Engineer: The target is a nuclear transport factor 2 family protein from Betaproteobacteria, possibly just one domain of it.

Target sequence: MSTIEAAVDDLLNNRQLTAAEALDRHFGPTFRQRTNGSWDDRAAVLARAIQLRDVVEHATITVLDELAVGDRYAERHLIDLRHRDGTRTVQEVYLFAERDADGRFTRIEETAVVWRD

Starting minibinder: NYKEELKKAKKEAEELLKEIEEVLKEIDADDPKLKEVLEAARKVYIRIVVYLYLLRYTPNITDEEEIQEYINFPKKAKKKLKEVKELLKEKLQ

This is the structural model for those sequences.
Amino acid sequence: MSTIEAAVDDLLNNRQLTAAEALDRHFGPTFRQRTNGSWDDRAAVLARAIQLRDVVEHATITVLDELAVGDRYAERHLIDLRHRDGTRTVQEVYLFAERDADGRFTRIEETAVVWRD
Amino acid sequence: NYKEELKKAKKEAEELLKEIEEVLKEIDADDPKLKEVLEAARKVYIRIVVYLYLLRYTPNITDEEEIQEYINFPKKAKKKLKEVKELLKEKLQ
């Protein structure tokens, strides 16, 4: 069963995987992500992960709250992205997700507050 | 409403991203004489990628000065990219 923390770790920190391999591990073939009302298909999510791998030195997730009922999952977390130029981005993220029978995500819908520098 | 301005800024940043990616391809990463320009080019690249990522969260920002920083980013990035290109030309002479 995939978790958001494990998915982000493989997507952004695990350099023994390609971004595509990391995505395949945690996200089903029909995966879509919605951020602040806008949808990204699986190909767009992969392209973004590839770009973020180039600029993020390390990503750290701290889970603040979570709930699960059946295939539905909800999480509130902090994500700390340390960039390769020494700067960082911190976001407080709120999301709802669904998983398939294999435990991979089929949908994530999120919004976030970007913390100031 | 700033939706159209941010959409235009996003498109401009995407065009600048392609441009800095081409500049990075021109820089031999193993040439010690190009180390300074490579570092400057990578900083521009990182700033544009982070900007494009953060644009997805601008609907949640209420501070007008902060929104204007996102709208004006492409102009600043274009200036830095031009400076990197000029430095590269100087190093290759």

Analyst: All the structures and binding effects here are computer predictions, not laboratory measurements.

Engineer: The first round is V50->S + L54->T + N60->H. On the binder's second helix, V50 rests against target H83, L54 covers target T89 and V114, and N60 hydrogen-bonds to target N36, T111 and the A112 backbone. What happens?

Analyst: The modelled interface deteriorates sharply, and no reliable binding arrangement emerges. Making two greasy side chains polar while disturbing a hydrogen-bonding one may remove too much, but their effects can't be separated.

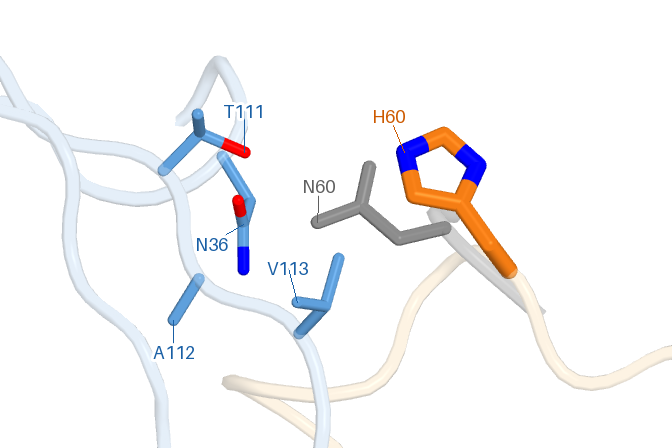
N60->H beside target N36, T111, A112 and V113, with the old side chain gray, the new one orange and target residues blue. These views use one predicted model apiece and draw its polar contacts as dashes; the text counts only contacts that most of the models share.

Engineer: What about E14->L + I20->L + I46->T? The first two, in the binder's first helix, make no lasting target contact. I46, in the second, lies against target V55, R84 and D85.

Analyst: Again the modelled interface deteriorates badly, leaving the binder's placement uncertain. I46->T is the natural suspect, since it puts a smaller, polar group at a contact, though it isn't tested alone.

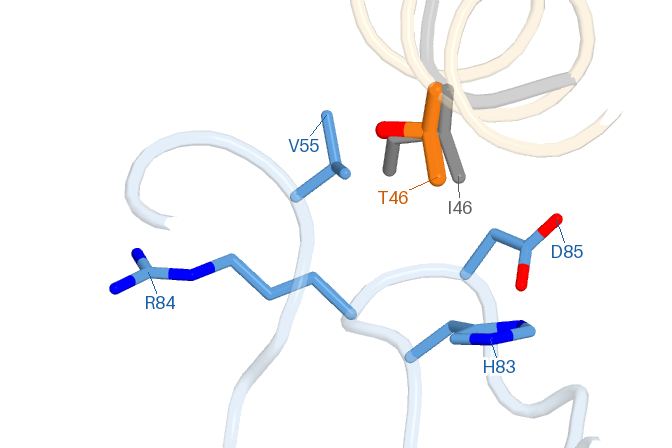
I46->T with target V55, H83, R84 and D85.

Engineer: And E21->K, at a first-helix position that doesn't engage the target?

Analyst: The modelled interface improves, and this becomes the parent sequence. K21 doesn't engage it either, and binder R47 loses its salt bridge to target D85, so the contacts don't explain the gain.

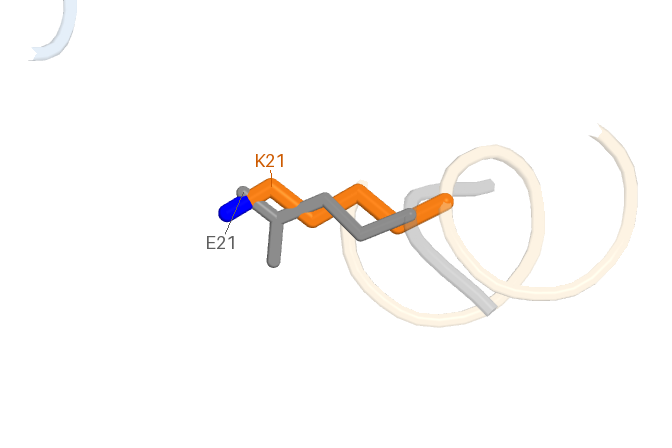
E21->K, with no target residue near enough to draw.

Engineer: Next is Y57->V in the second helix. The tyrosine lies across target strand residues T35, Q91, A112 and V114 and hydrogen-bonds to target E110.

Analyst: That makes the modelled interface deteriorate severely. Valine touches only target T35, plus N36 through a backbone hydrogen bond. Binder T58 picks up target V114, but binder Y53, L54 and R56 all lose contacts. Valine probably lacks both the breadth to cover the strands and the hydroxyl to reach E110.

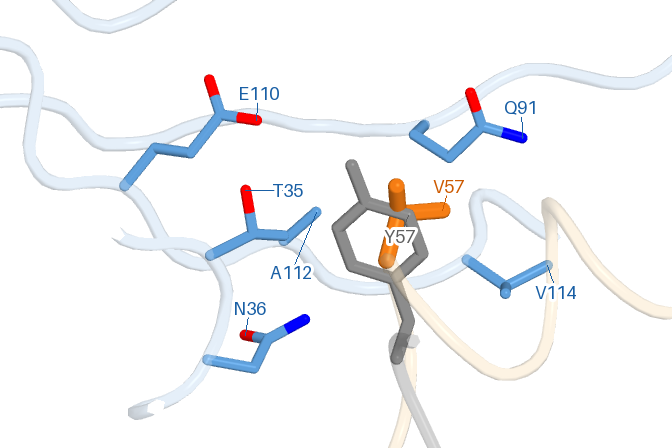
Y57->V with target T35, N36, Q91, E110, A112 and V114.

Engineer: How about E14->L + K80->A + L92->K? These sit in the binder's first and third helices, none in regular contact with the target.

Analyst: The modelled interface is essentially unchanged, so the parent sequence stays. The replacements make no lasting contacts either. That makes E14->L a less likely cause of the second round's loss.

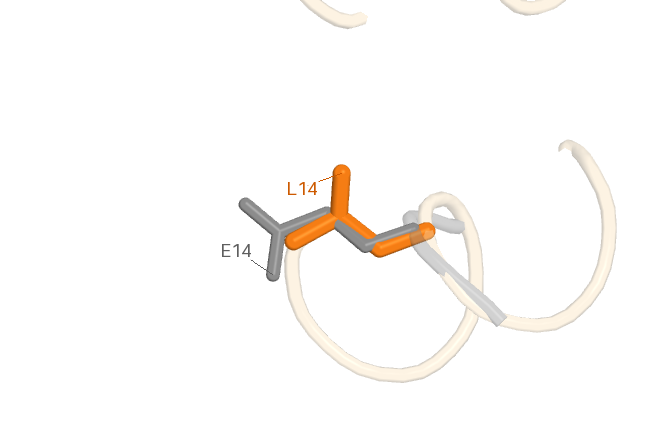
E14->L, with no target residue within drawing range.

Engineer: What does E39->K do? It's in the second helix but has no stable target partner.

Analyst: The modelled interface holds level, and the edit isn't kept. K39 finds no partner, although the salt bridge from binder R47 to target D85 returns. Since it disappeared during an improvement and returns without benefit, that bridge seems dispensable.

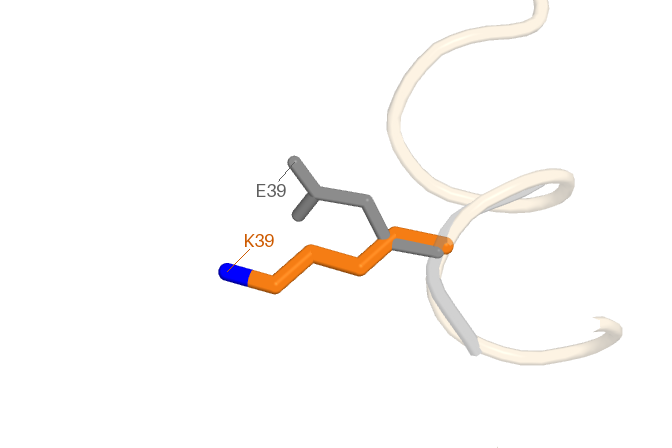
E39->K, with no target residue close enough to show.

Engineer: Now V50->T alone, where the valine meets target H83.

Analyst: The modelled interface deteriorates greatly. Threonine still touches H83 and even hydrogen-bonds to it, but binder L54 and Y57 lose target V114, and binder E66 no longer rests against target R116. The two side chains are similar in size, so the spot probably prefers a nonpolar group. A new hydrogen bond needn't pay for disrupted packing nearby.

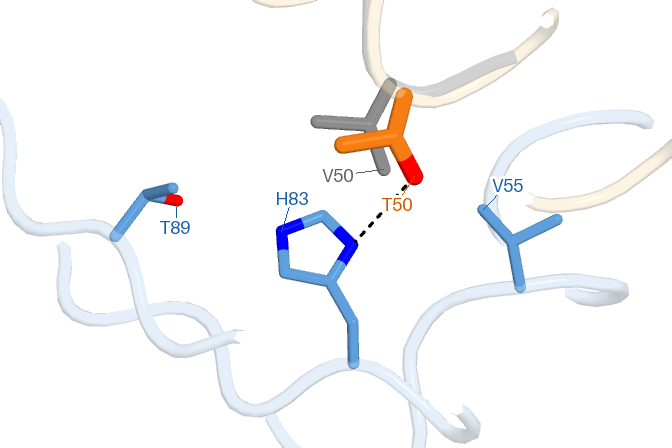
V50->T with target V55, H83 and T89.

Engineer: Then Y45->R + L54->Y + E65->D. In the second helix, Y45 hydrogen-bonds to target D54 and leans on it and V55, while binder L54 covers target T89 and V114. E65, in the third helix, has no consistent partner.

Analyst: There is a large deterioration in the modelled interface. R45 forms a salt bridge with target D54 but gives up the packing, and D65 stays unengaged. Binder Y54 touches target T89 and Q91, while binder Y53 loses target L81 and Q91. The added ring may crowd out its neighbour, though no edit is isolated.

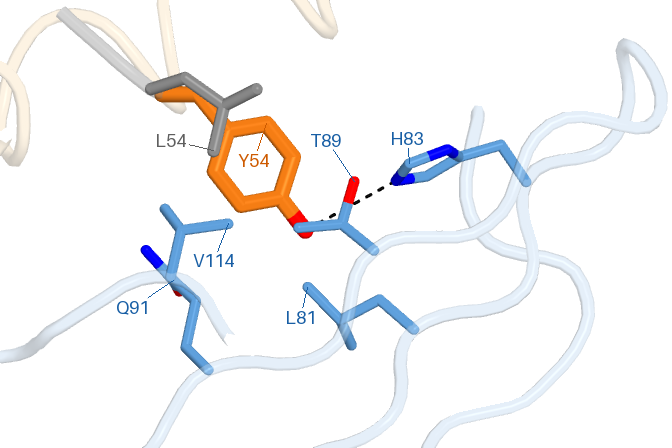
L54->Y with target L81, H83, T89, Q91 and V114.

Engineer: And Q68->E, at a third-helix position with no lasting hold on the target?

Analyst: The modelled interface barely moves, and the parent sequence stands. Glutamate has no target partner either, which probably explains why its charge matters so little.

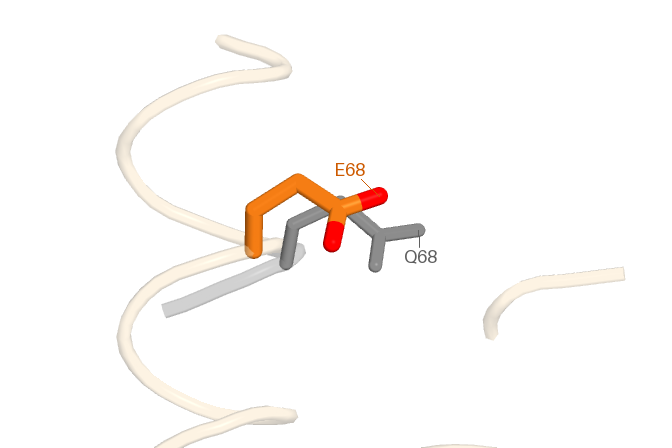
Q68->E, with no target residue near enough to appear.

Engineer: What about R56->L in the second helix? The arginine hydrogen-bonds to target T35, makes a backbone hydrogen bond with N36 and a salt bridge with D40, and lies against T35 and the like-charged R48.

Analyst: The modelled interface stays about the same, so the edit isn't adopted. Leucine keeps only the backbone bond to target N36 and the contact with target R48. Relief from charge repulsion may offset the lost polar bonds.

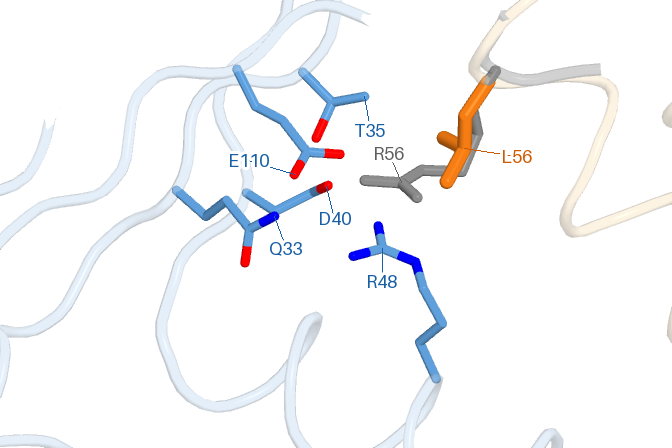
R56->L with target Q33, T35, D40, R48 and E110.

Engineer: Next comes I46->M + R56->H + N60->F. I46 touches target V55, R84 and D85, R56 has the contacts just described, and N60 bonds to target N36, T111 and A112.

Analyst: The modelled interface deteriorates so far that no dependable complex is predicted. Phenylalanine can't make asparagine's side-chain hydrogen bonds, and methionine reshapes a packing contact. Either could matter, as could the histidine.

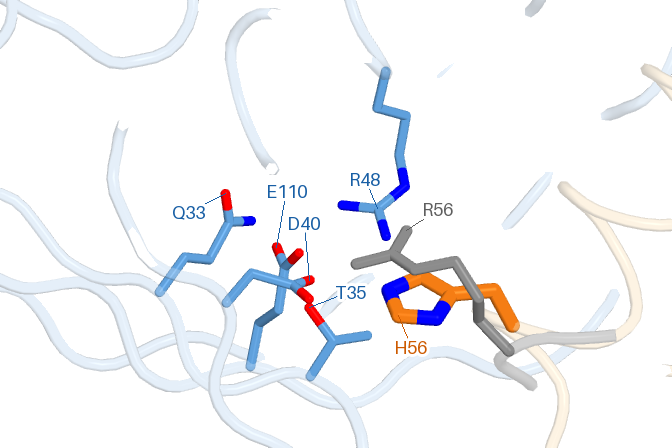
R56->H with target Q33, T35, D40, R48 and E110.

Engineer: What about I46->L by itself, against that same target patch of V55, R84 and D85?

Analyst: The modelled interface deteriorates drastically, with no trustworthy placement for the binder. Leucine is as large and greasy as isoleucine but branches at a different carbon, so exact shape appears to matter here.

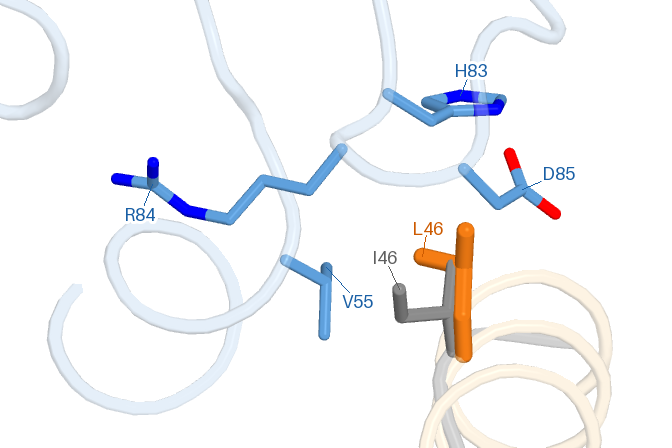
I46->L with target V55, H83, R84 and D85, the variant overlaid on the parent sequence's pose.

Engineer: Now E14->L + P59->G + E66->R. E14 has no target partner, and P59, in the second helix, only grazes target N36. E66, in the third, lies against target R116 and forms a salt bridge with it.

Analyst: The modelled interface improves, and all three edits enter the parent sequence. L14 remains unengaged and G59 still just brushes target N36. R66 stays against target R116 despite their like charges, and hydrogen-bonds to the target's V114 backbone. Arginine's reach may explain the gain, but replacing the rigid proline could contribute too.

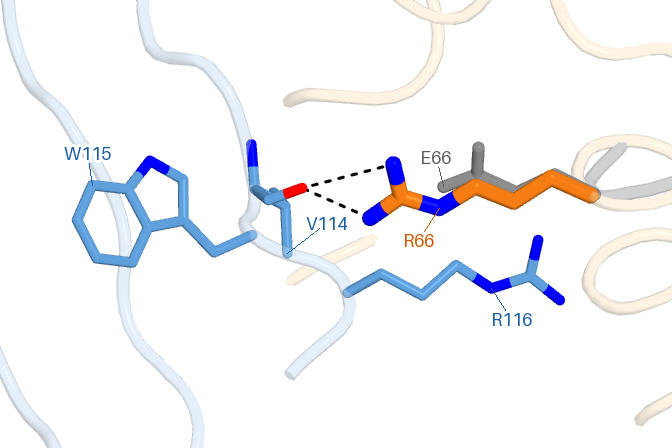
E66->R with target V114, W115 and R116.

Engineer: How does R42->V + L54->P + Y57->D fare? All are in the second helix. R42 makes no regular contact, L54 now touches only target V114, and Y57 spans the target's strands and bonds to its E110.

Analyst: The modelled interface deteriorates heavily, and the prediction settles on no convincing arrangement. Proline tends to break a helix, and aspartate replaces a broad ring with a negative charge near target E110. Both are plausible causes, neither isolated.

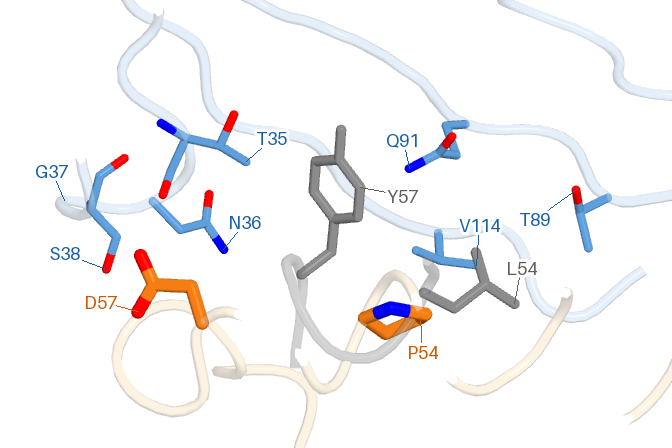
Y57->D + L54->P with target T35, N36, G37, S38, T89, Q91 and V114, the variant overlaid on the parent sequence's pose.

Engineer: And I46->Y, where isoleucine meets target V55, R84 and D85?

Analyst: The modelled interface deteriorates, though less than with leucine. Tyrosine keeps those partners, but binder L54 loses target V114. The ring may nudge the helix, again suggesting that isoleucine's shape suits this site.

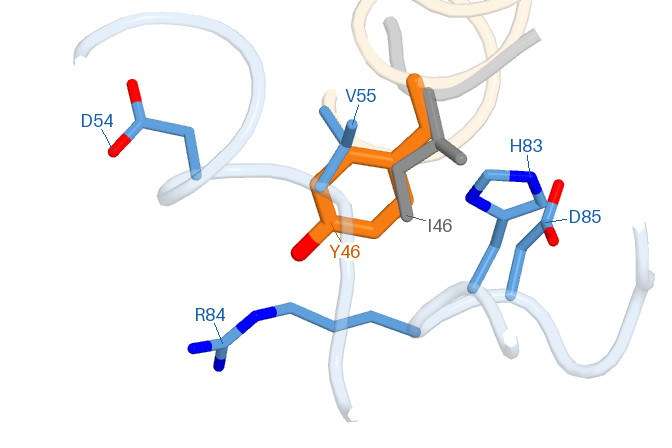
I46->Y with target D54, V55, H83, R84 and D85.

Engineer: What about R66->S? The arginine bonds to the target's V114 backbone and lies alongside target R116.

Analyst: Here the modelled interface deteriorates. Serine hydrogen-bonds to target R116 and removes the charge repulsion, but loses the packing and the backbone bond. With this edit isolated, a long side chain looks worth the unfavorable charge.

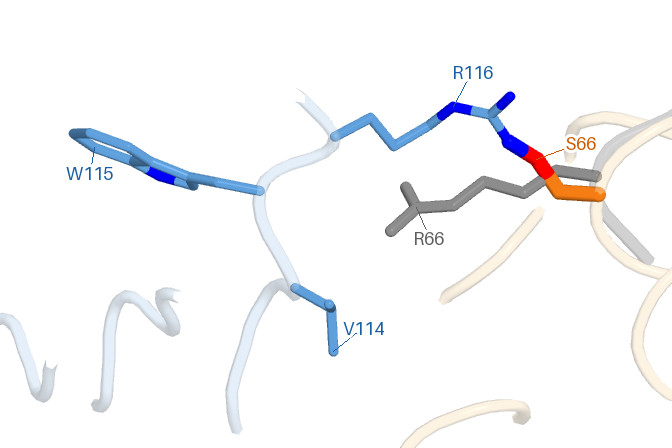
R66->S with target V114, W115 and R116.

Engineer: Next is L17->Y + R42->Q + Y53->V. L17, in the first helix, skims target Q51, and R42 has no partner. Y53, in the second, nestles among target R48, L52, L81 and Q91, hydrogen-bonding to Q91.

Analyst: The modelled interface deteriorates steeply, and the binder shifts position. None of the new side chains holds a contact, and binder R56 and Y57 lose some of theirs. Losing the Y53 ring, which bridges the target's helix and strands, is the likeliest cause, though the other edits may contribute.

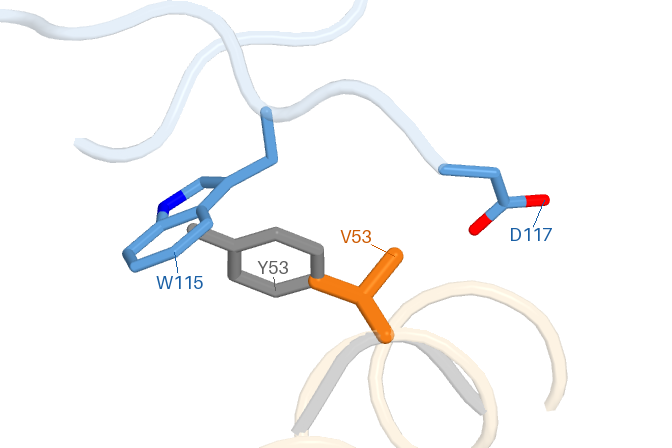
Y53->V with target W115 and D117, the old binder overlaid on the new pose.

Engineer: And R66->D + E69->Y + Y70->L, in the third helix? R66 engages target V114 and R116, E69 forms a salt bridge with R116, and Y70 has no consistent contact.

Analyst: The modelled interface deteriorates by a wide margin, and the edits are dropped. None of the replacements engages the target. Aspartate complements target R116 in charge but may be too short, and tyrosine can't form the salt bridge. Their shares of the loss are unknown.

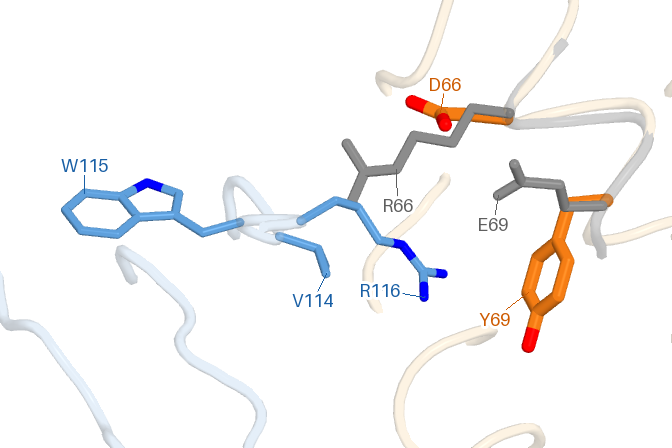
R66->D + E69->Y with target V114, W115 and R116.

Engineer: Which design comes out best?

Analyst: The one carrying E14->L + E21->K + P59->G + E66->R. Its modelled interface improves greatly over the start and is predicted with confidence.

Final sequence: NYKEELKKAKKEALELLKEIKEVLKEIDADDPKLKEVLEAARKVYIRIVVYLYLLRYTGNITDEERIQEYINFPKKAKKKLKEVKELLKEKLQ

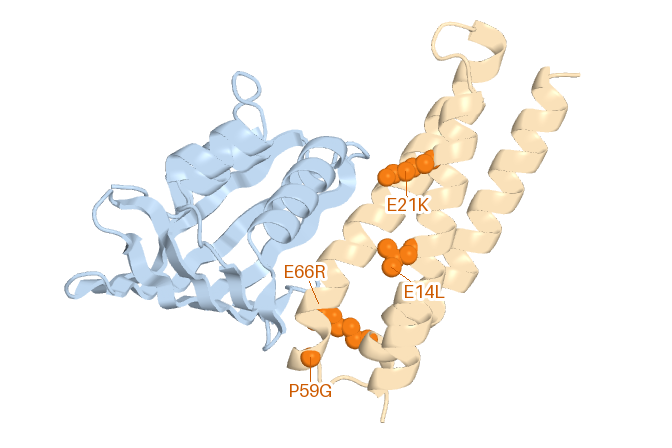
The whole final complex, with the target pale blue, the binder pale orange and side chains that differ from the start as orange spheres.

Engineer: So what does this target want from a binder?

Analyst: The predictions favor an intact second helix with closely fitted side chains. That means isoleucine at binder position 46 against target V55, R84 and D85, and nonpolar valine at 50 against target H83. Binder Y57 supplies a broad ring across the strands and a hydroxyl for target E110, while binder Y53 appears to anchor between the target's helix and strands.

Binder Y45 at target D54, L54 at target V114 and the hydrogen-bonding N60 also look worth keeping, though they change only alongside other edits. Binder V49, against target Q51 and V55, is untested, and position 56 accepts arginine or leucine.

Around target R116, the predictions favor a long arginine at binder position 66 that reaches the target's V114 backbone, with the binder's acidic D63 and E69 supplying salt bridges. They disfavor shrinking the interface tyrosines, reshaping I46, making position 50 polar, shortening R66, or trading close packing for a new hydrogen bond.